# Mutating a minibinder against a DUF116 domain-containing protein

The starting design is a 67-residue minibinder that lays its second and third helices against a largely helical face of a DUF116 domain-containing protein from Clostridia.

Target: MSKFVGISKDEIRKIFIKINNAYIYSKKYNLNSEDLIILIPHCIQNHNCKLKVTNDIDNCKKCGMCKINELLKLKGKYNVKVFVATGGTLARKIIIDNKPRAVIAVACERDLTSGVKDVKGISVLGVFNSRPYGPCLDTNINIKEIEKAIDFFTKK

Starting design: NELEALEAEIYALLEQLPEEDEDQVELAKTLVYSIMNDGGDEEAKEEILRQIIELIRYVLADRRRQQ

Computed backbone of the complex, before any changes:
């Protein structure tokens, strides 16, 4: 039995995203907050919650059972748009409707970043959660990394 | 020019990947397209394209070991 397991599709995807992010971080943007959106996978929402945060993240009642409450704090602090998407098709529609210059996409769903990368003139930065590649249920995300990315895109 | 040579090498390498890696091939093509159409620094683009080449070559070598 070989003790060397081949590289998984998820590991390849992760490395491409890291390469993409390194390229983005090599640039300067000086964006206004309205030019930036944050895309969050649906799995961040508590699985027992029935609120339709995919329609409007402000439908969240801020109960604190999932990280959507923390994302709402970032939305208010930085005046950035935050959307919950179930996949690449919805993510692309959000991009078309909002016409951002940059997107911070949380990589719990492989389709989020791949679904928006071919949209011209838009930089997509992938943020990995703190427990990547497990079942996408009540997933924890790195709010600090998201805030760092917001600061990067909007700094002078 | 160097960017076009690196791009051509990437596409040639991607053609050698098996069908099971089609999602990764599409991801790589999307990334390369974005880099080539970006107005960013040429040297930064070249470095990133070389990293993409290294990844694809690693994947190709890995897939050949599994056959």
């Amino acid at each position: 039995m070989s003790k060397f397991v081949g590289i998984s599709k998820d590991e390849i995807r992760k490395i491409f995203i890291k390469i993409n992010n390194a390229y983005i971080y090599s640039k300067k943007y000086n964006l206004n907050s309205e030019d930036l959106i944050i895309l969050i996978p649906h799995c961040i929402q508590n699985h027992n919650c029935k609120l339709k945060v995919t329609n409007d993240i402000d439908n969240c009642k801020k109960c604190g059972m999932c990280k959507i409450n923390e994302l709402l704090k970032l939305k208010g602090k930085y005046n950035v748009k935050v959307f919950v998407a179930t996949g690449g098709t919805l993510a692309r529609k959000i991009i078309i409707d909002n016409k951002p210059r940059a997107v911070i996409a949380v990589a719990c769903e492989r389709d989020l970043t791949s679904g928006v990368k071919d949209v011209k003139g838009i930089s997509v930065l992938g943020v990995f959660n703190s427990r990547p590649y497990g079942p996408c249920l009540d997933t924890n995300i790195n709010i600090k990394e998201i805030e760092k990315a917001i600061d990067f895109f909007t700094k002078k | 020019n160097e960017l076009e040579a690196l791009e051509a090498e990437i596409y040639a390498l991607l053609e050698q990947l098996p069908e099971e890696d089609e999602d990764q091939v599409e991801l790589a093509k999307t990334l390369v397209y974005s880099i080539m159409n970006d107005g960013g620094d040429e040297e930064a683009k070249e470095e990133i394209l070389r990293q993409i080449i290294e990844l694809i070559r690693y994947v190709l070598a890995d897939r050949r070991r599994q056959q």

The binder's helices cover target residues I12, I15, F16, I19 and Y23, a hydrophobic strip bordered by lysines and arginines. All structures here are predicted, and every binding outcome is computed from their interfaces rather than measured. Each design is built on and compared with the baseline, the best design so far.

## G40K

Can lysine replace the binder's loop residue G40, which only grazes target Y23? The design is predicted to bind far worse, and no reliable pose emerges. The loop may need a backbone shape that glycine adopts more easily.

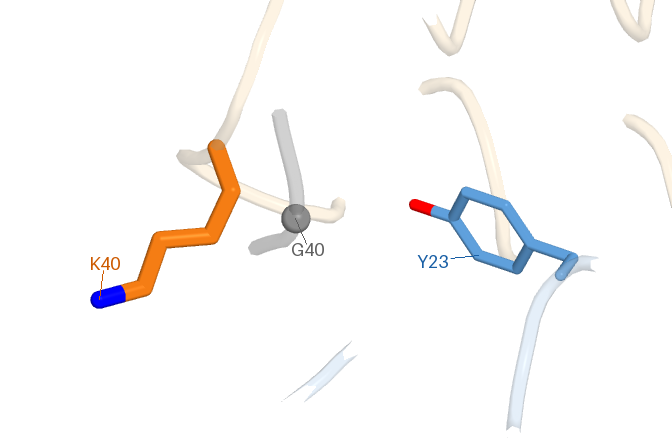
G40K near target Y23, with the old residue gray, the new one orange and the target's residues blue. Throughout, dashed lines are the polar contacts of just the one model drawn; only those that persist from model to model count as bonds in the text.

## D38V and Q51I

Binder D38 rests against target Y23, hydrogen-bonds to it and forms a salt bridge with target K27, while binder Q51 touches target I19. What if both become hydrophobic? The pair is computed to be highly unfavorable, leaving the binder's placement uncertain. Valine cannot make aspartate's polar bonds, but either mutation could be responsible.

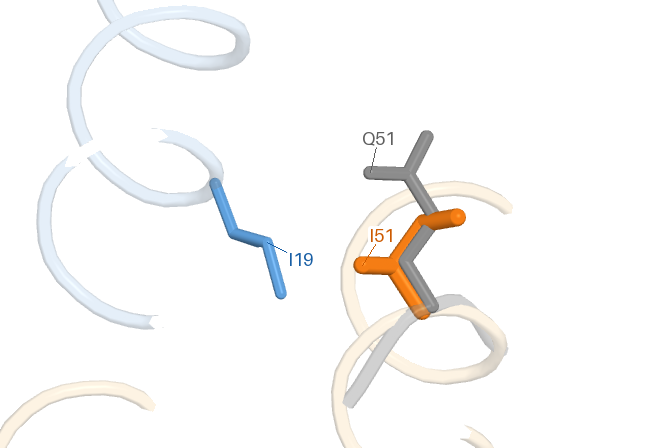
Q51I near target I19, overlaid on the baseline's pose.

## Q24R

How does arginine fare in helix 2, where binder Q24 meets target K9 and I12? It is predicted to be very harmful. The complex has no dependable arrangement, perhaps because a long, positive side chain is repelled near target K9.

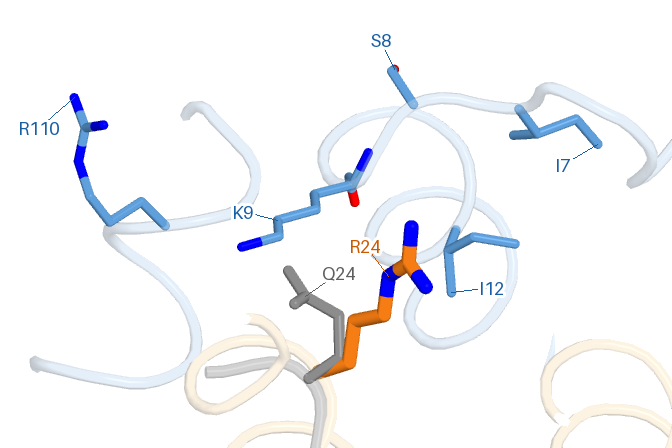
Q24R among target I7, K9, I12 and R110.

## D38P

Can the binder's loop trade D38's bonds to target Y23 and K27 for proline's rigidity? This design is predicted to bind worse. Its pose is uncertain, and both the missing carboxylate and the constrained backbone are plausible causes.

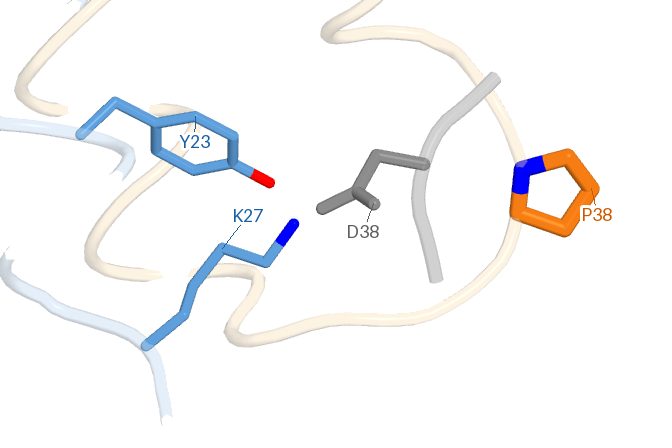
D38P beside target Y23 and K27, overlaid on the baseline's pose.

## D38W

What about tryptophan at binder D38, facing the same target tyrosine and lysine? The mutation is computed to be strongly unfavorable, with no trustworthy pose. A large ring apparently cannot stand in for a small acid's polar bonds.

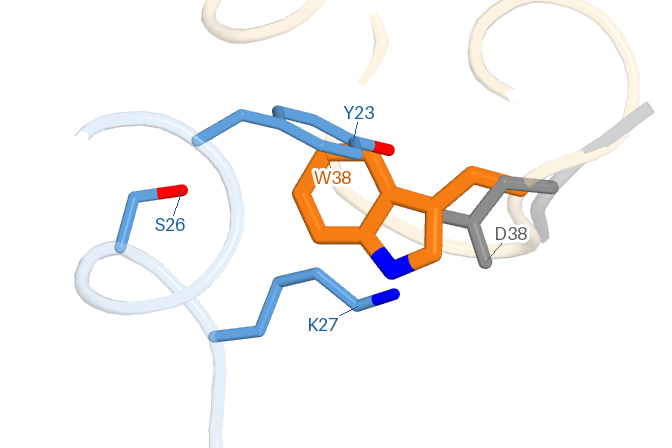
D38W near target Y23, S26 and K27, overlaid on the baseline's pose.

## I52L

Binder I52, in helix 3, lies against target F16. Does switching to its isomer leucine matter? The design is predicted to bind better and becomes the baseline. L52 reaches both F16 and I19 on the target, while binder I48 and L55 gain target A22 and I19, respectively. Moving the side chain's branch away from the backbone may let the helix settle more snugly.

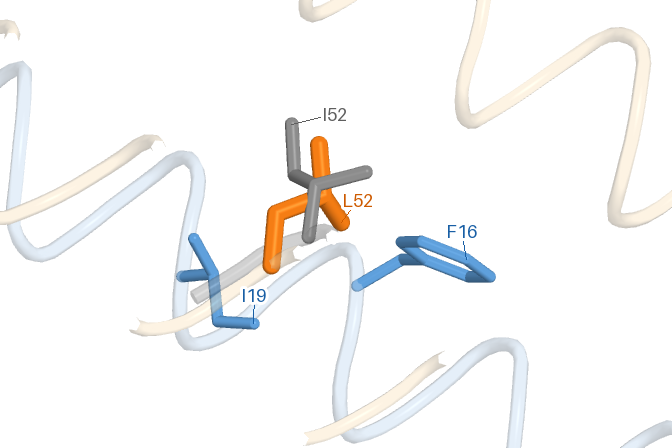
I52L beside target F16 and I19.

## I48T

What happens when binder I48, now touching target A22 and Y23, shrinks to threonine? The mutation is predicted to be helpful and is carried forward. T48 keeps only Y23, which binder A44 now also meets. Binder I35 loses that tyrosine, and binder L27 loses target K117. A smaller, partly polar residue may suit the tyrosine's surroundings, though the contacts do not clearly explain the gain.

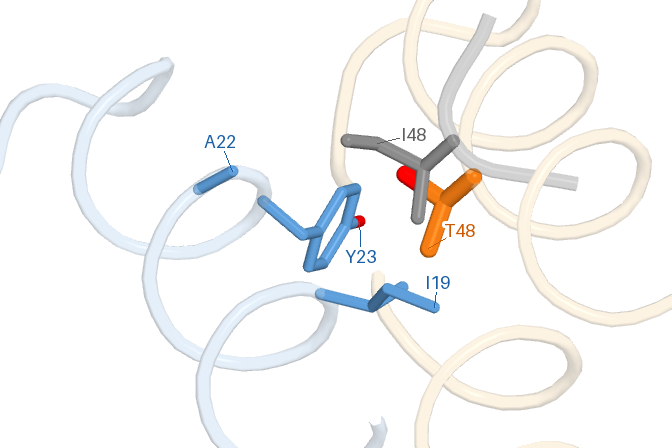
I48T with target I19, A22 and Y23.

## L31N and D38V

Binder L31 contacts target F16 and N20, and binder D38 still holds target Y23 and K27. What comes of making the first polar and the second hydrophobic? The design is predicted to bind far worse and has no convincing pose. It probably sacrifices both hydrophobic cover and polar bonds, in shares that cannot be separated.

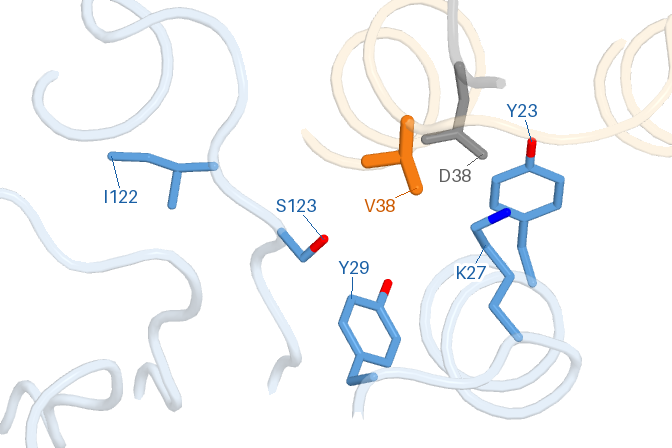
D38V near target Y23, K27, Y29 and I122.

## D23E and Q24T

Early in helix 2, binder D23 forms a salt bridge with target R110, and binder Q24 touches target K9, I12 and F16. What if the acid lengthens and its neighbor shortens? Together the mutations are computed to be favorable, and both enter the baseline.

E23 now pairs with target R13, and T24 keeps target I12. Binder E26 gains a salt bridge to target K117, while binder L27 moves from target R13 to T113 and K117. Binder E20 loses its backbone hydrogen bond to target K9, and binder A28 leaves target F16. The helix seems to match the positive border better, though neither mutation alone can be credited.

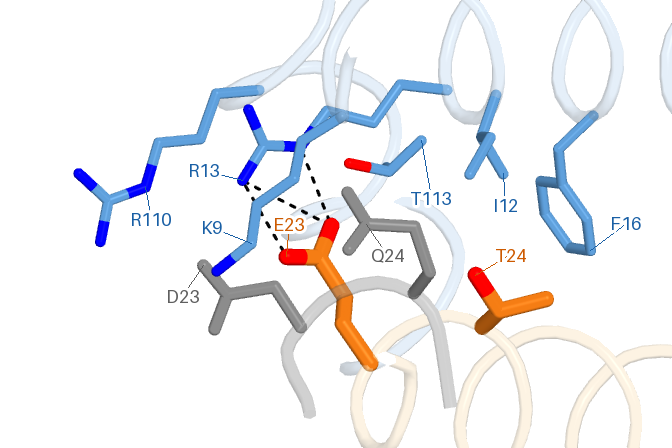
D23E and Q24T among target I12, R13, F16 and R110.

## Q51S

Is serine enough where binder Q51 leans on target I19? The mutation is predicted to be harmless but no improvement, so the baseline keeps glutamine. Serine still touches I19, suggesting that the extra length adds little.

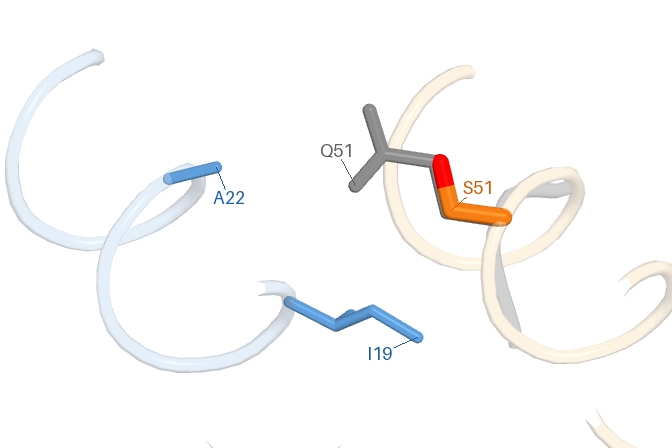
Q51S beside target I19 and A22.

## L27Y

Binder L27 sits among target F16, T113 and K117. How does tyrosine do there? The design is predicted to bind worse. Y27 touches target R13 and F16 instead, and binder E26 loses its bridge to target K117. Binder T24, A28 and L52 gain target F16 as binder L31 loses it, so the bulky ring probably shifts how the binder sits.

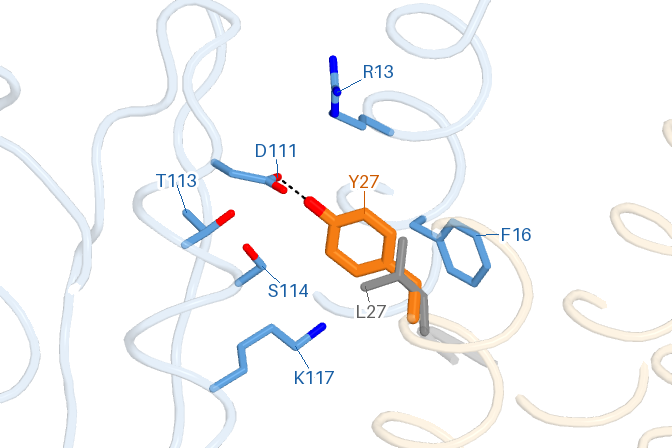
L27Y among target R13, F16, T113 and K117.

## S34N

Binder S34, in helix 2, has no consistent target partner. Does asparagine change anything? The mutation is computed to be neutral and is not kept. N34 merely brushes target K120, likely too lightly to matter.

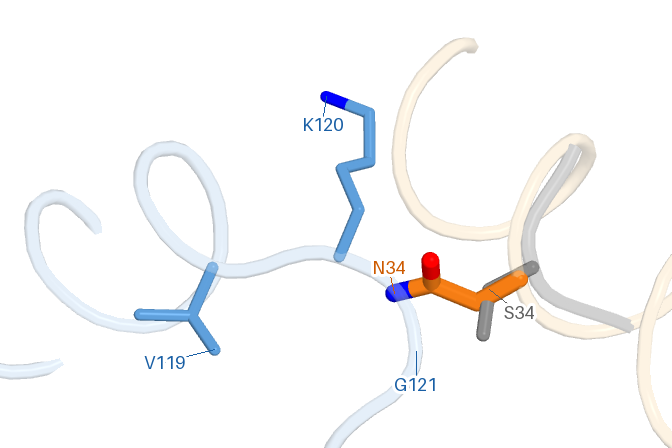
S34N near target V119, K120 and G121.

## Y58K

In helix 3, binder Y58 rests on target I7 and I15 and hydrogen-bonds to target E11. Can lysine do that job? The design is predicted to bind about as well, and the baseline stands. K58 keeps I7 and forms a salt bridge with E11, which may offset losing I15.

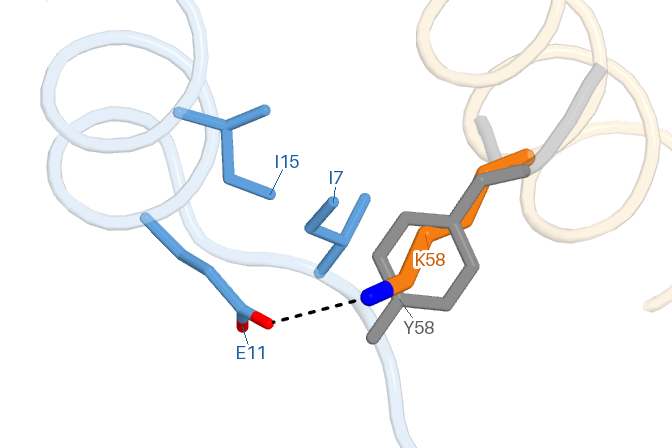
Y58K with target I7, E11 and I15.

## E23D and D38E

Binder E23 pairs with target R13, and binder D38 engages target Y23 and K27. What if the acids exchange lengths? The combination is predicted to be harmful. D23 bridges target R13 and K117, while E38 keeps both polar bonds but no longer lies against Y23. That looser fit may be the cost, although neither mutation is tested alone.

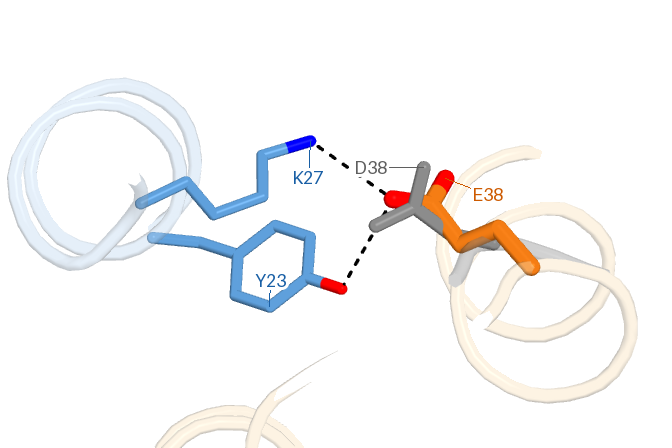
D38E beside target Y23 and K27.

## L27A and S34N

What follows if binder L27, touching target F16, T113 and K117, is cut to alanine while the unengaged binder S34 becomes asparagine? Predicted binding is about the same, and neither mutation is kept. A27 retains only F16, but binder E23 and E26 settle against T113 and K117, respectively. Binder N34 and T30 hydrogen-bond to the target backbone at G121 and K117. These additions may compensate for the missing leucine.

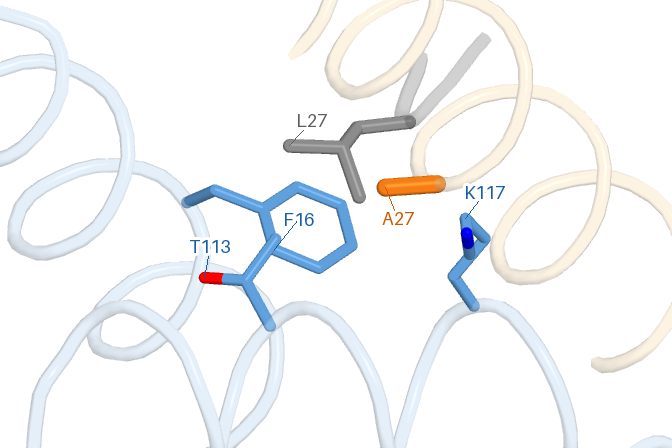
L27A with target F16, T113 and K117.

## D41L

Binder D41 lies in the loop without a lasting target contact. What does leucine do here? It is predicted to be harmless, and the baseline is unchanged. Leucine finds no partner either, which probably explains the tolerance.

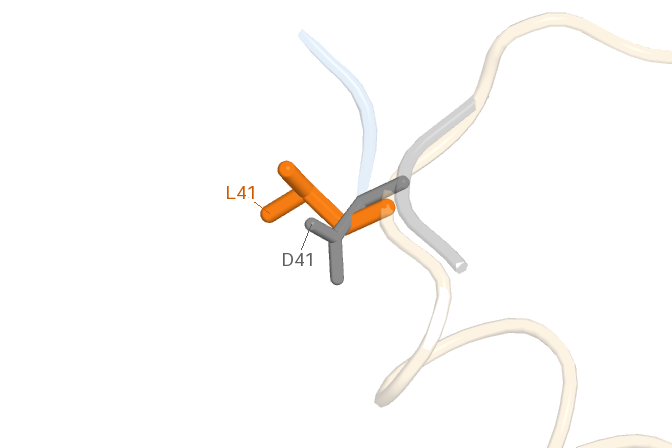
D41L, with no target residue close enough to be drawn.

## E26D

Does shortening binder E26 to aspartate matter, given its salt bridge to target K117? The design is predicted to bind about equally well, so glutamate stays. D26 scarcely reaches the lysine, but its negative charge may still attract at a distance.

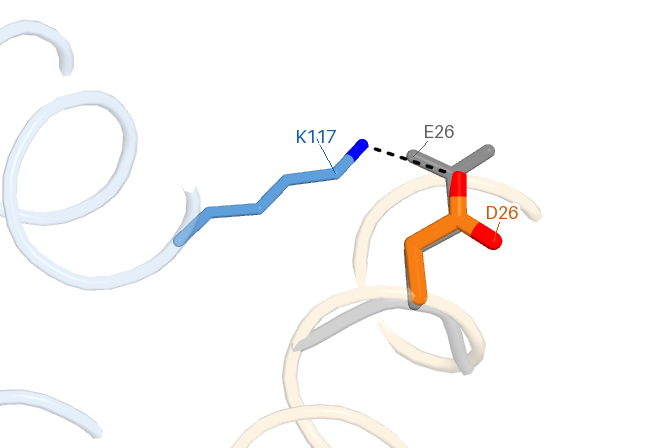
E26D near target K117.

## E26Q

And if binder E26 becomes glutamine, facing target K117 with the same length but no charge? This mutation is computed to be unfavorable. Q26 holds no regular contact, and binder L27 slips off target T113 and K117. Set beside the aspartate result, this suggests that charge matters more than length here.

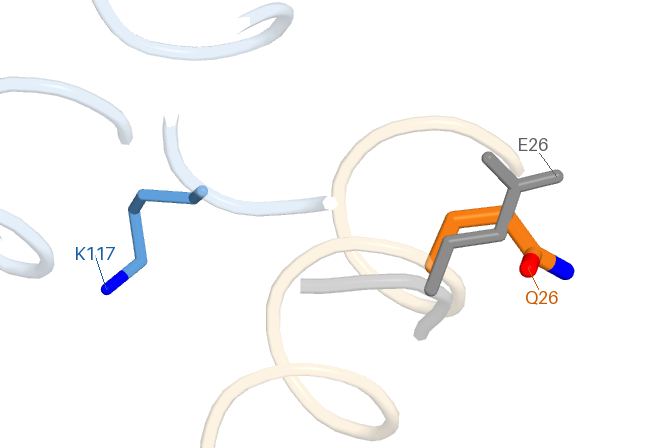
E26Q near target K117.

## D21A and L27F

The binder's loop residue D21 skims target I12, and binder L27 meets target F16, T113 and K117. How do alanine and phenylalanine fare in their places? The design is predicted to bind far worse. A21 has no stable partner, F27 keeps only F16, and binder T24 and L31 lose target I12 and F16, respectively. Crowding by the ring would echo L27Y, but removing a negative charge may also contribute.

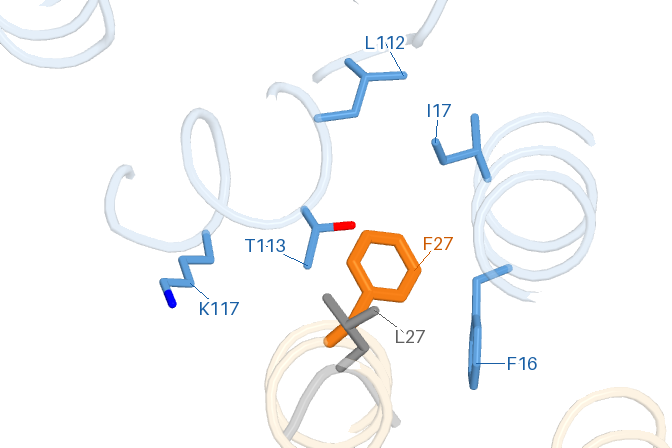
L27F among target F16, L112, T113 and K117.

## What this target wants from a binder

The best design carries D23E, Q24T, I48T and I52L. It is predicted to bind far better than the start, with a confidently modelled interface.

Final design: NELEALEAEIYALLEQLPEEDEETVELAKTLVYSIMNDGGDEEAKEETLRQLIELIRYVLADRRRQQ

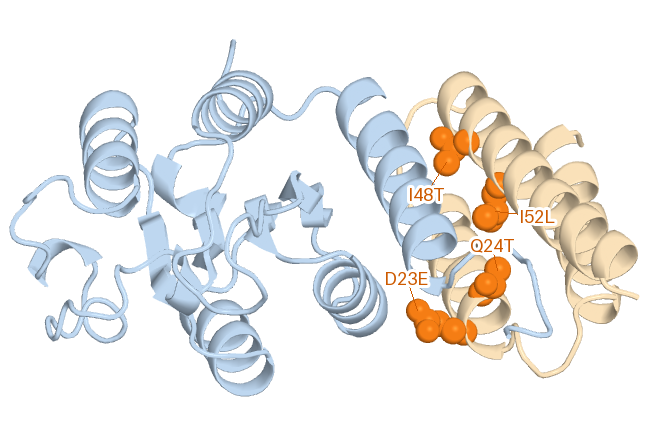
The final complex, with the target pale blue, the binder pale orange and side chains that differ from the start as orange spheres.

The predictions favor aliphatic side chains over the target's hydrophobic strip: binder L27, L31 and L55 around target F16, and binder V59 on target I12. They prefer threonine to isoleucine at binder position 48, against target Y23, and leucine to isoleucine at 52, although L52 is not a steady contact in the final complex.

Along the positive border they favor acids: binder E23, introduced together with T24, facing target R13; either acid at binder position 26, near target K117; and binder D38 against target Y23 and K27. Binder positions 34, 41, 51 and 58 tolerate the replacements tried.

They disfavor aromatic rings at binder position 27, arginine at 24, lysine in place of G40 and loss of the charge at 26. Every design that replaces binder D38, alone or alongside another mutation, is predicted to bind worse.